A binder to this site on a HicB family protein from Actinomycetes has to cover an exposed tryptophan and its aliphatic neighbors while accommodating the charged side chains around them, most of which are acidic. Burying the nonpolar surface is favorable, but stripping water from a charge is costly unless it finds a partner.

The target sequence was: MSMNTSVIVNHYSYRVQWSAEDGEYVGTCAELPGLSWLDESPAKTLNGIQKVAGEAVADMEANGGKIPEPYGPLFV

The starting antibody Fv was: VH: QVQLVQSGAEVKKPGASVKVSCKASGYNFEKSIMHWVRQAPGQGLEWMGYIFIEDGDTKYNEKFKGKATMTSDTSASTAYMELSSLRSDDTAVYYCARYIYDNGEYLGYWGQGTTVTVSS VL: DIVMTQSPSTLSASVGDRVTITCKASQSINRNLAWYQQKPGKAPKLLISDASSLQSGVPSRFSGSGSGTEFTLTISSLQPDDFATYFCQQNRSYPYTFGQGTKLEIK

Co-folded model of the target and the binder:
Amino acid sequence: MSMNTSVIVNHYSYRVQWSAEDGEYVGTCAELPGLSWLDESPAKTLNGIQKVAGEAVADMEANGGKIPEPYGPLFV
Amino acid sequence: QVQLVQSGAEVKKPGASVKVSCKASGYNFEKSIMHWVRQAPGQGLEWMGYIFIEDGDTKYNEKFKGKATMTSDTSASTAYMELSSLRSDDTAVYYCARYIYDNGEYLGYWGQGTTVTVSS
Amino acid sequence: DIVMTQSPSTLSASVGDRVTITCKASQSINRNLAWYQQKPGKAPKLLISDASSLQSGVPSRFSGSGSGTEFTLTISSLQPDDFATYFCQQNRSYPYTFGQGTKLEIK
Repeated sequence: MSMNTSVIVNHYSYRVQWSAEDGEYVGTCAELPGLSWLDESPAKTLNGIQKVAGEAVADMEANGGKIPEPYGPLFV
Repeated sequence: QVQLVQSGAEVKKPGASVKVSCKASGYNFEKSIMHWVRQAPGQGLEWMGYIFIEDGDTKYNEKFKGKATMTSDTSASTAYMELSSLRSDDTAVYYCARYIYDNGEYLGYWGQGTTVTVSS
Repeated sequence: DIVMTQSPSTLSASVGDRVTITCKASQSINRNLAWYQQKPGKAPKLLISDASSLQSGVPSRFSGSGSGTEFTLTISSLQPDDFATYFCQQNRSYPYTFGQGTKLEIK
């Protein structure tokens, strides 16, 4: 919704991993547990999980929920 | 209030095409993903695919590649799904749906459905 | 594709009964499982997400459990409003797939 939420989502910690079980790459977002995106290449997977994270944050904001703060470079 | 309002019922002949619309309101449509789900008469539900509205990127269930085409018009806050070369087994109710975030993504918002009937 | 198999296909029960519907996945889907209720002529309604998370406004008599490949939906005390068809759905991998449905009929 706002420019601030788009910027926040771009600062989240994303991970793309190969899943032998699924035969695809799995994207996850540390700040949004349970969220995932599967795709055929690492680039598509990263793009997909970032877009889904944006939609999740927009939904949380519209419902008055708290938007997670990015963990930043100290995330392990 | 999130709302998804779909276009009305369609009756088509085999070989024709149909374009179902889904008008969205109550959220940031441009930054969203729209899913499409079909339900044949007396049958279960089938996920058809999704479209990222902002850039038009799509993913289709292999079963519907070449049959379905998903598009959108951001200025009208409307997603579209077109079915080509209609056959009688394309007769179904077609839903648009949006995920909600609840420790993962789940289809929480649904359009009312559009019935497409293909008969000779 | 991950196949979701529900049992039973049809269930007849009386008001006040405890009913259980089972959903089995052909491979592990962790907790990536939702339950939907659908009444005739209506769109599906999300009841339960993440295998066991009850959606807002859904009566507490509904509950979900399971992980991996076996999941259950339980209605602890069946009410007349619970007459419907119930679907499970996995969102672990594409294509997302649904169970074939369980039609719950009230005696």

Heavy- and light-chain residues carry the prefixes H: and L:, target residues have none, and numbering runs sequentially along each chain. All structures and outcomes here were computed with a structural model, so they are plausible predictions that no experiment has checked. Each variant was made from the best design so far, the parent, and compared with it.

H:F52D/L:Q27H replaced a CDR-H2 phenylalanine that lay against W37 and K51, along with a CDR-L1 glutamine that grazed E21 and D22. The variant underperformed in silico and could not be placed reliably on the target. A carboxylate is probably a poor substitute for a ring beside W37, although the two mutations were not separated.

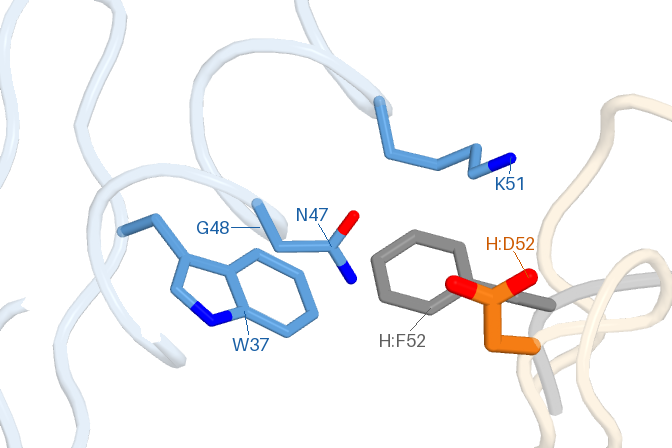
H:F52D is shown with the old side chain in gray, the new one in orange, and target residues W37, N47, G48 and K51 in blue. Dashes in these pictures mark polar contacts in a single prediction; the text counts only contacts that most of the models share.

H:F52W/H:G104H enlarged the same ring next to W37 and K51 and added a side chain where CDR-H3 brushed P33, G34 and L35. The calculation disfavored the pair. No dependable pose emerged, so crowding at either position was only a possibility.

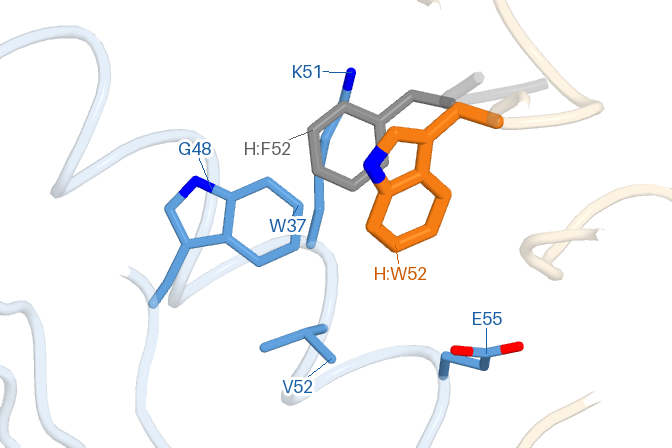
H:F52W is shown with target residues W37, G48, K51, V52 and E55.

In H:D55E/H:Y101E/L:Y94T, the original aspartate formed a salt bridge with K51, and L:Y94 rested on W37. H:Y101, in CDR-H3, contacted L32, L35, A56 and M60 and hydrogen-bonded to the P33 backbone. The result was a large predicted loss, with no trustworthy pose. Removing two aromatic contacts while introducing charge at a nonpolar patch was a likely cause.

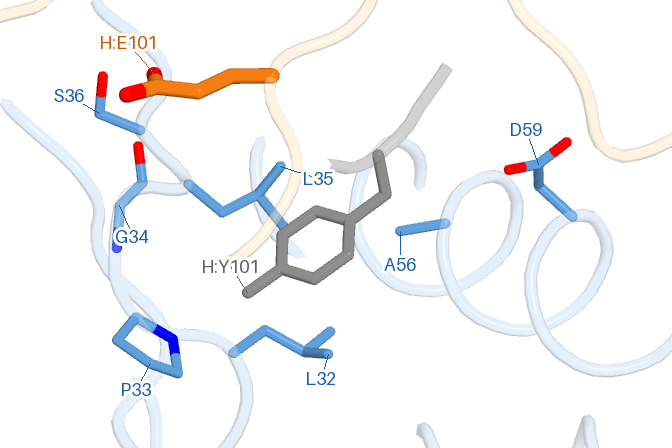
H:Y101E is overlaid on the parent's pose near target residues L32, P33, L35, A56 and D59.

H:N103S shortened a CDR-H3 residue that only skimmed P33 and G34. It outperformed the parent in silico by a wide margin and was carried forward. The serine made no persistent contact, but elsewhere H:I33 moved its packing from E55 to W37 and K51, and H:E54 paired with K51. H:F52 lost K51, and H:Y101 lost L32. The benefit may have been indirect, since the local contacts did not explain it.

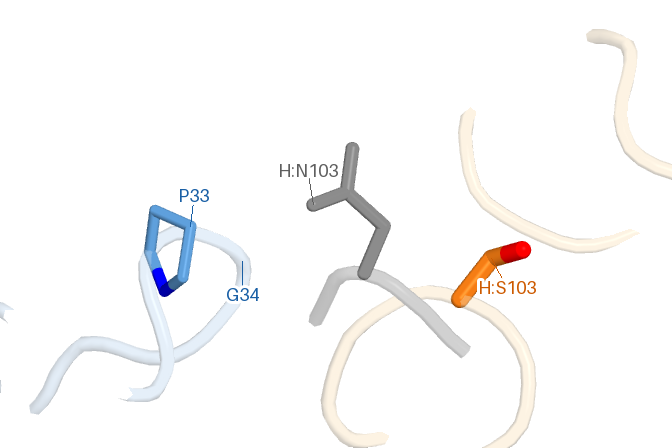
H:N103S is shown beside target residues P33 and G34.

H:I33L/H:Y101K/L:R92Y altered three loops. The CDR-H1 isoleucine sat on W37 and K51; the tyrosine lay across L35, V52, E55 and A56, hydrogen-bonding to E55; and the CDR-L3 arginine formed salt bridges with E21 and D22. This combination was strongly disfavored by the calculation. Its pose was uncertain, and the loss of either aromatic packing or charge pairing could have contributed.

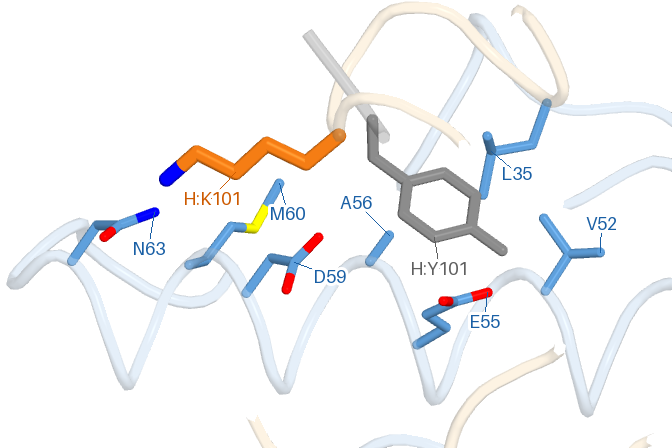
H:Y101K is shown among target residues including L35, V52, E55, A56 and D59.

H:Y99W enlarged a CDR-H3 tyrosine that contacted W37 and V52, and brought a predicted loss. The tryptophan lay instead against L35, V52 and A56, and the pose shifted, with H:I33 leaving W37 and K51 for E55. The bigger ring apparently could not fit without displacing its neighbors.

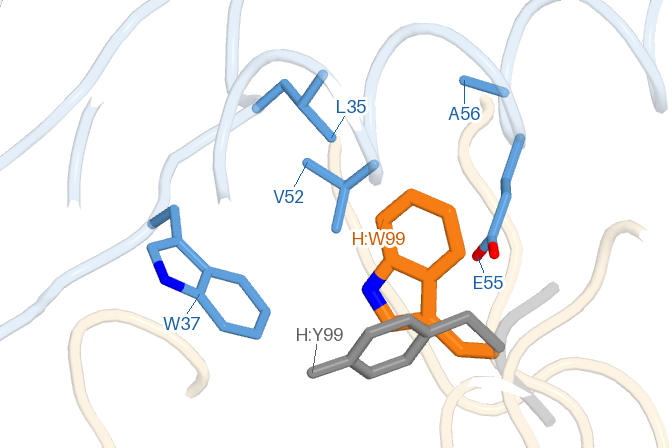
H:Y99W is shown with target residues L35, W37, V52, E55 and A56.

L:R92Y, now alone, replaced the arginine that paired with E21 and D22. It underperformed badly in silico. The tyrosine hydrogen-bonded to D22 and packed against D22 and L38, while in the shifted pose K51 exchanged H:E54 for H:D57. Neutral contacts seemed unable to replace a positive charge at this acidic loop, which may also partly explain the earlier triple variant containing this mutation.

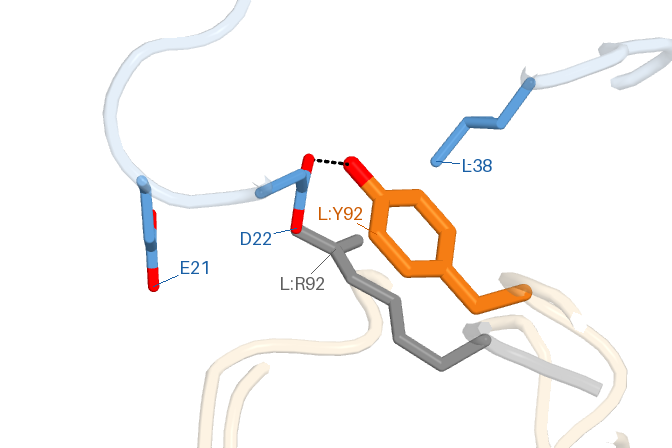
L:R92Y is shown beside target residues E21, D22 and L38.

H:S32N/H:I33K/L:Y94V changed the isoleucine on W37 and K51 and two residues with only glancing contacts, H:S32 at E55 and L:Y94 at W37 and L38. The calculation disfavored it. In a shifted pose, H:K33 made a salt bridge and a backbone hydrogen bond to E55, H:N32 stayed marginal, and L:V94 had no lasting contact. The new ion pair perhaps failed to repay the packing lost around W37.

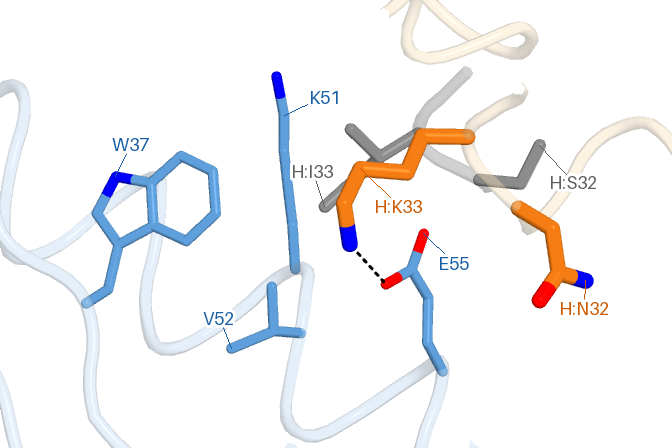
H:I33K and H:S32N are shown with target residues W37, K51, V52 and E55.

H:I33P/L:R92Y again replaced the isoleucine on W37 and K51, together with the arginine at E21 and D22. A large predicted loss followed, and the model settled on no clear pose. The arginine mutation had been very costly alone, so the proline's share could not be judged.

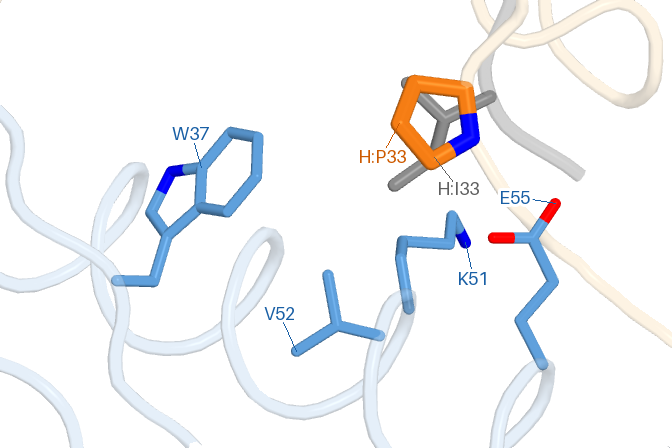
H:I33P is overlaid on the parent's pose near target residues W37, K51, V52 and E55.

H:Y50I/H:D55A exchanged two CDR-H2 residues, a tyrosine against W37 and an aspartate hydrogen-bonded to N47. The variant greatly underperformed in silico and gave no reliable pose. Giving up an aromatic contact and a polar one together plausibly left this loop with too little hold.

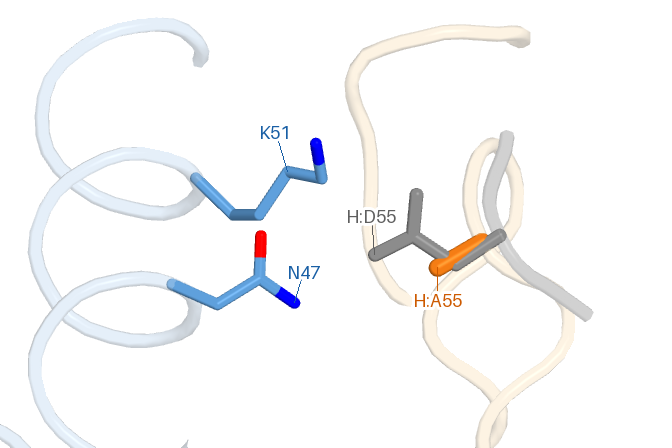
H:D55A is overlaid on the parent's pose beside target residues N47 and K51.

H:F52Y/H:D55L added a hydroxyl to the ring lying on W37 and G48 and made the partner of N47 nonpolar. It was heavily disfavored by the calculation, and its placement was unresolved. Like the preceding variant, it removed an acid near N47 and K51, which suggested a role for H:D55 without isolating it.

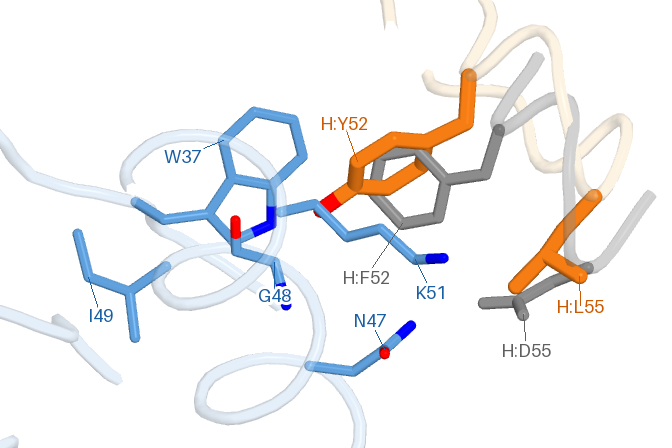
H:F52Y and H:D55L are shown with target residues W37, N47, G48, I49 and K51.

H:Y101F/H:E105A trimmed two CDR-H3 side chains. The tyrosine covered L35, V52, E55 and A56 and hydrogen-bonded to E55, while the glutamate touched L35 and hydrogen-bonded to the S36 backbone. This produced a predicted gain and became the parent. H:F101 kept the packing and extended it to D59, whereas H:A105 hardly reached L35 and V52. As the pose shifted, H:F52 moved from W37 and G48 to K51, H:D57 paired with K51, and L:R92 gained L38. Shedding polar groups at a nonpolar patch, including a negative charge near an acidic helix, may have outweighed the lost hydrogen bonds, though neither mutation was tested alone.

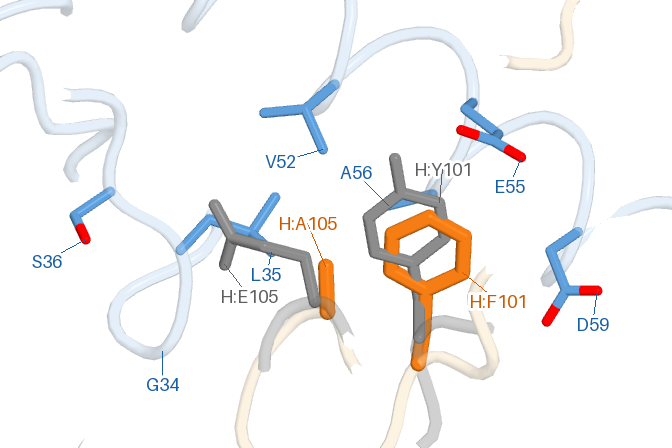
H:Y101F and H:E105A are shown among target residues including L35, S36, V52, E55, A56 and D59.

H:S103N/L:R92K restored asparagine where serine grazed G34 and replaced the arginine that now paired with D22 and leaned on L38. The outcome was a predicted loss. The asparagine likewise only grazed G34, and the lysine formed salt bridges with E21 and D22 but lacked the L38 contact. Arginine's broad guanidinium group may therefore have offered something beyond charge.

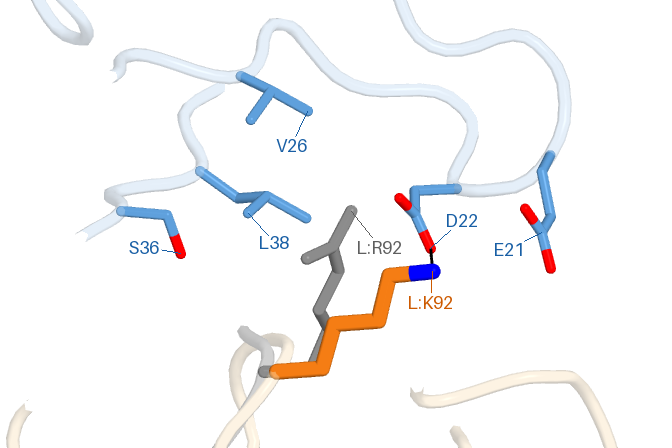
L:R92K is shown with target residues E21, D22, V26, S36 and L38.

H:S103N/L:N30R/L:Y94M combined that reversion near G34 with mutations of a CDR-L1 asparagine that had no stable contact and the tyrosine on W37. It outperformed the parent in silico, and all three mutations were kept. L:R30 formed salt bridges with E21 and D22, L:M94 maintained the packing on W37, and H:N103 remained peripheral. Nearby, L:S93 traded its L38 contact for a hydrogen bond to E24. A second cation at the acidic loop was an attractive explanation, but the credit belonged to the set.

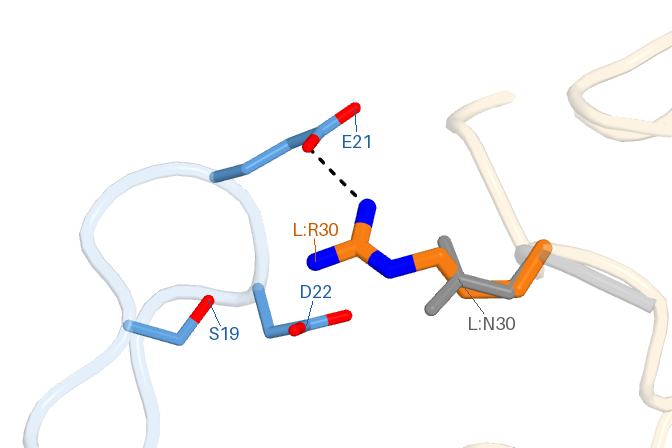
L:N30R is shown beside target residues S19, E21 and D22.

H:F52L/H:Y99A removed the rings that lay against K51 and V52, respectively. The calculation disfavored the change. Leucine still contacted K51, but alanine merely brushed E55; K51 also switched from H:D57 to H:E54, and L:R30 lost D22. Reduced cover over V52 was a likely contributor.

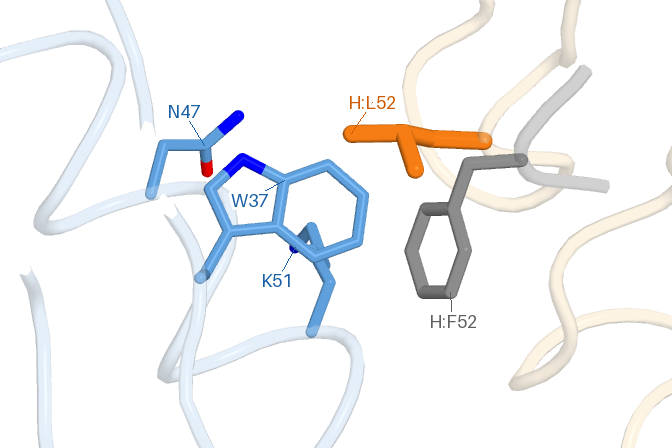
H:F52L is shown with target residues W37, N47 and K51.

H:A105W put a bulky ring where alanine had scarcely met L35 and V52. This variant underperformed in silico. The tryptophan packed against L35 and hydrogen-bonded to the S36 backbone, but H:F101 exchanged V52 and E55 for L32 and M60, and H:F52 replaced H:I33 on W37. The added bulk seemed to push H:F101 out of a better position.

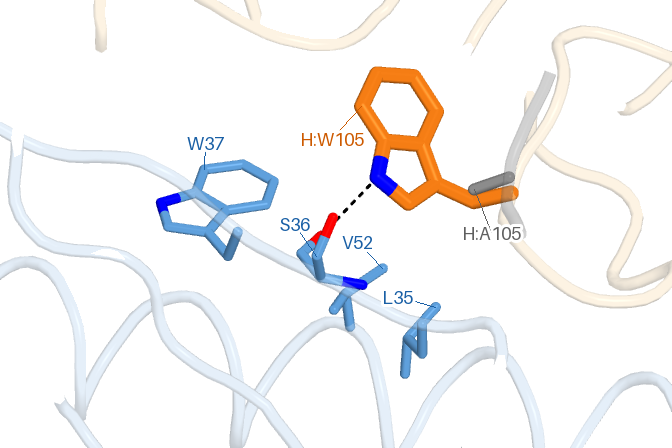
H:A105W is shown with target residues L35, S36, W37 and V52.

H:N28T changed an asparagine in faint contact with A58. The calculation was essentially indifferent, and the parent was retained. Threonine made no consistent contact, as might be expected at the edge of the interface.

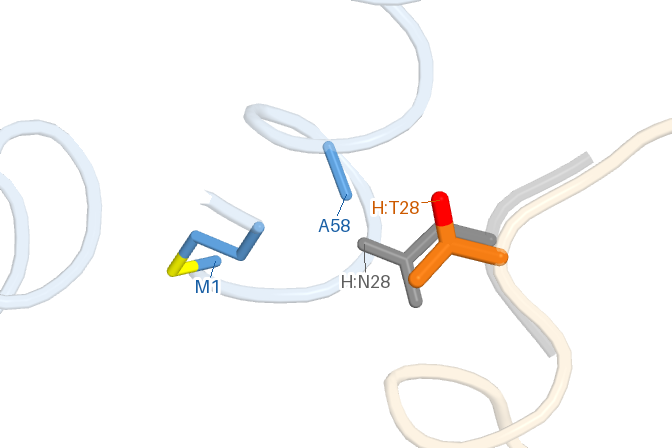
H:N28T is shown with target residues M1 and A58.

H:F52W, this time by itself, enlarged the ring resting on K51. There was no clear predicted gain or loss, so phenylalanine stayed. Tryptophan reached W37, K51 and V52, while H:I33 lost its packing on V52 and E55, and the changes may have cancelled. The earlier loss with H:F52W/H:G104H could thus have reflected the histidine or the different parent.

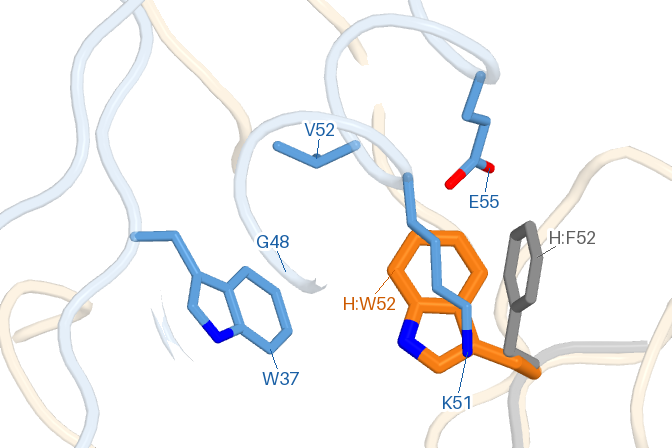
H:F52W is shown among target residues W37, G48, K51, V52 and E55.

The best design overall was H:Y101F/H:E105A/L:N30R/L:Y94M, with H:N103 back as it began. It had a confidently modelled interface and represented a large predicted gain over the start.

Its sequence was: VH: QVQLVQSGAEVKKPGASVKVSCKASGYNFEKSIMHWVRQAPGQGLEWMGYIFIEDGDTKYNEKFKGKATMTSDTSASTAYMELSSLRSDDTAVYYCARYIFDNGAYLGYWGQGTTVTVSS VL: DIVMTQSPSTLSASVGDRVTITCKASQSIRRNLAWYQQKPGKAPKLLISDASSLQSGVPSRFSGSGSGTEFTLTISSLQPDDFATYFCQQNRSMPYTFGQGTKLEIK

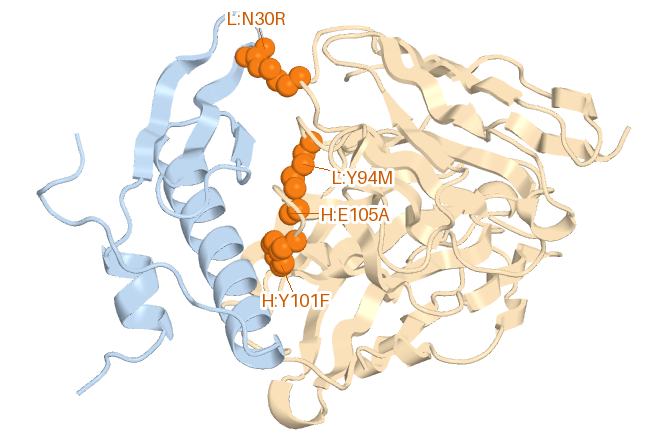
The whole final complex is shown with the target in pale blue, the binder in pale orange, and side chains that differ from the start as orange spheres.

Taken together, the predictions favored a snug nonpolar center. H:F101 covered L35, V52 and A56, H:Y99 lay on V52, and H:I33, H:Y50 and L:M94 surrounded W37. Phenylalanine and tryptophan served about equally at H:52, while alanine suited H:105 better than tryptophan. The preference at H:103 was less clear and may have depended on the rest of the design.

Around that center, the predictions favored complementary charges: arginines at L:30 and L:92 for the E21 and D22 loop, and aspartates at H:55 and H:57 for K51. H:R98 paired with E55 and D59, and H:K59 with D39, although neither was varied. The clearest things to avoid, from single mutations, were trading the L:92 arginine for a neutral tyrosine and placing tryptophan at H:99 or H:105. Combined mutations argued more tentatively against putting charge at H:33, H:52 or H:101, removing the rings at H:50 or H:99, and replacing H:D55.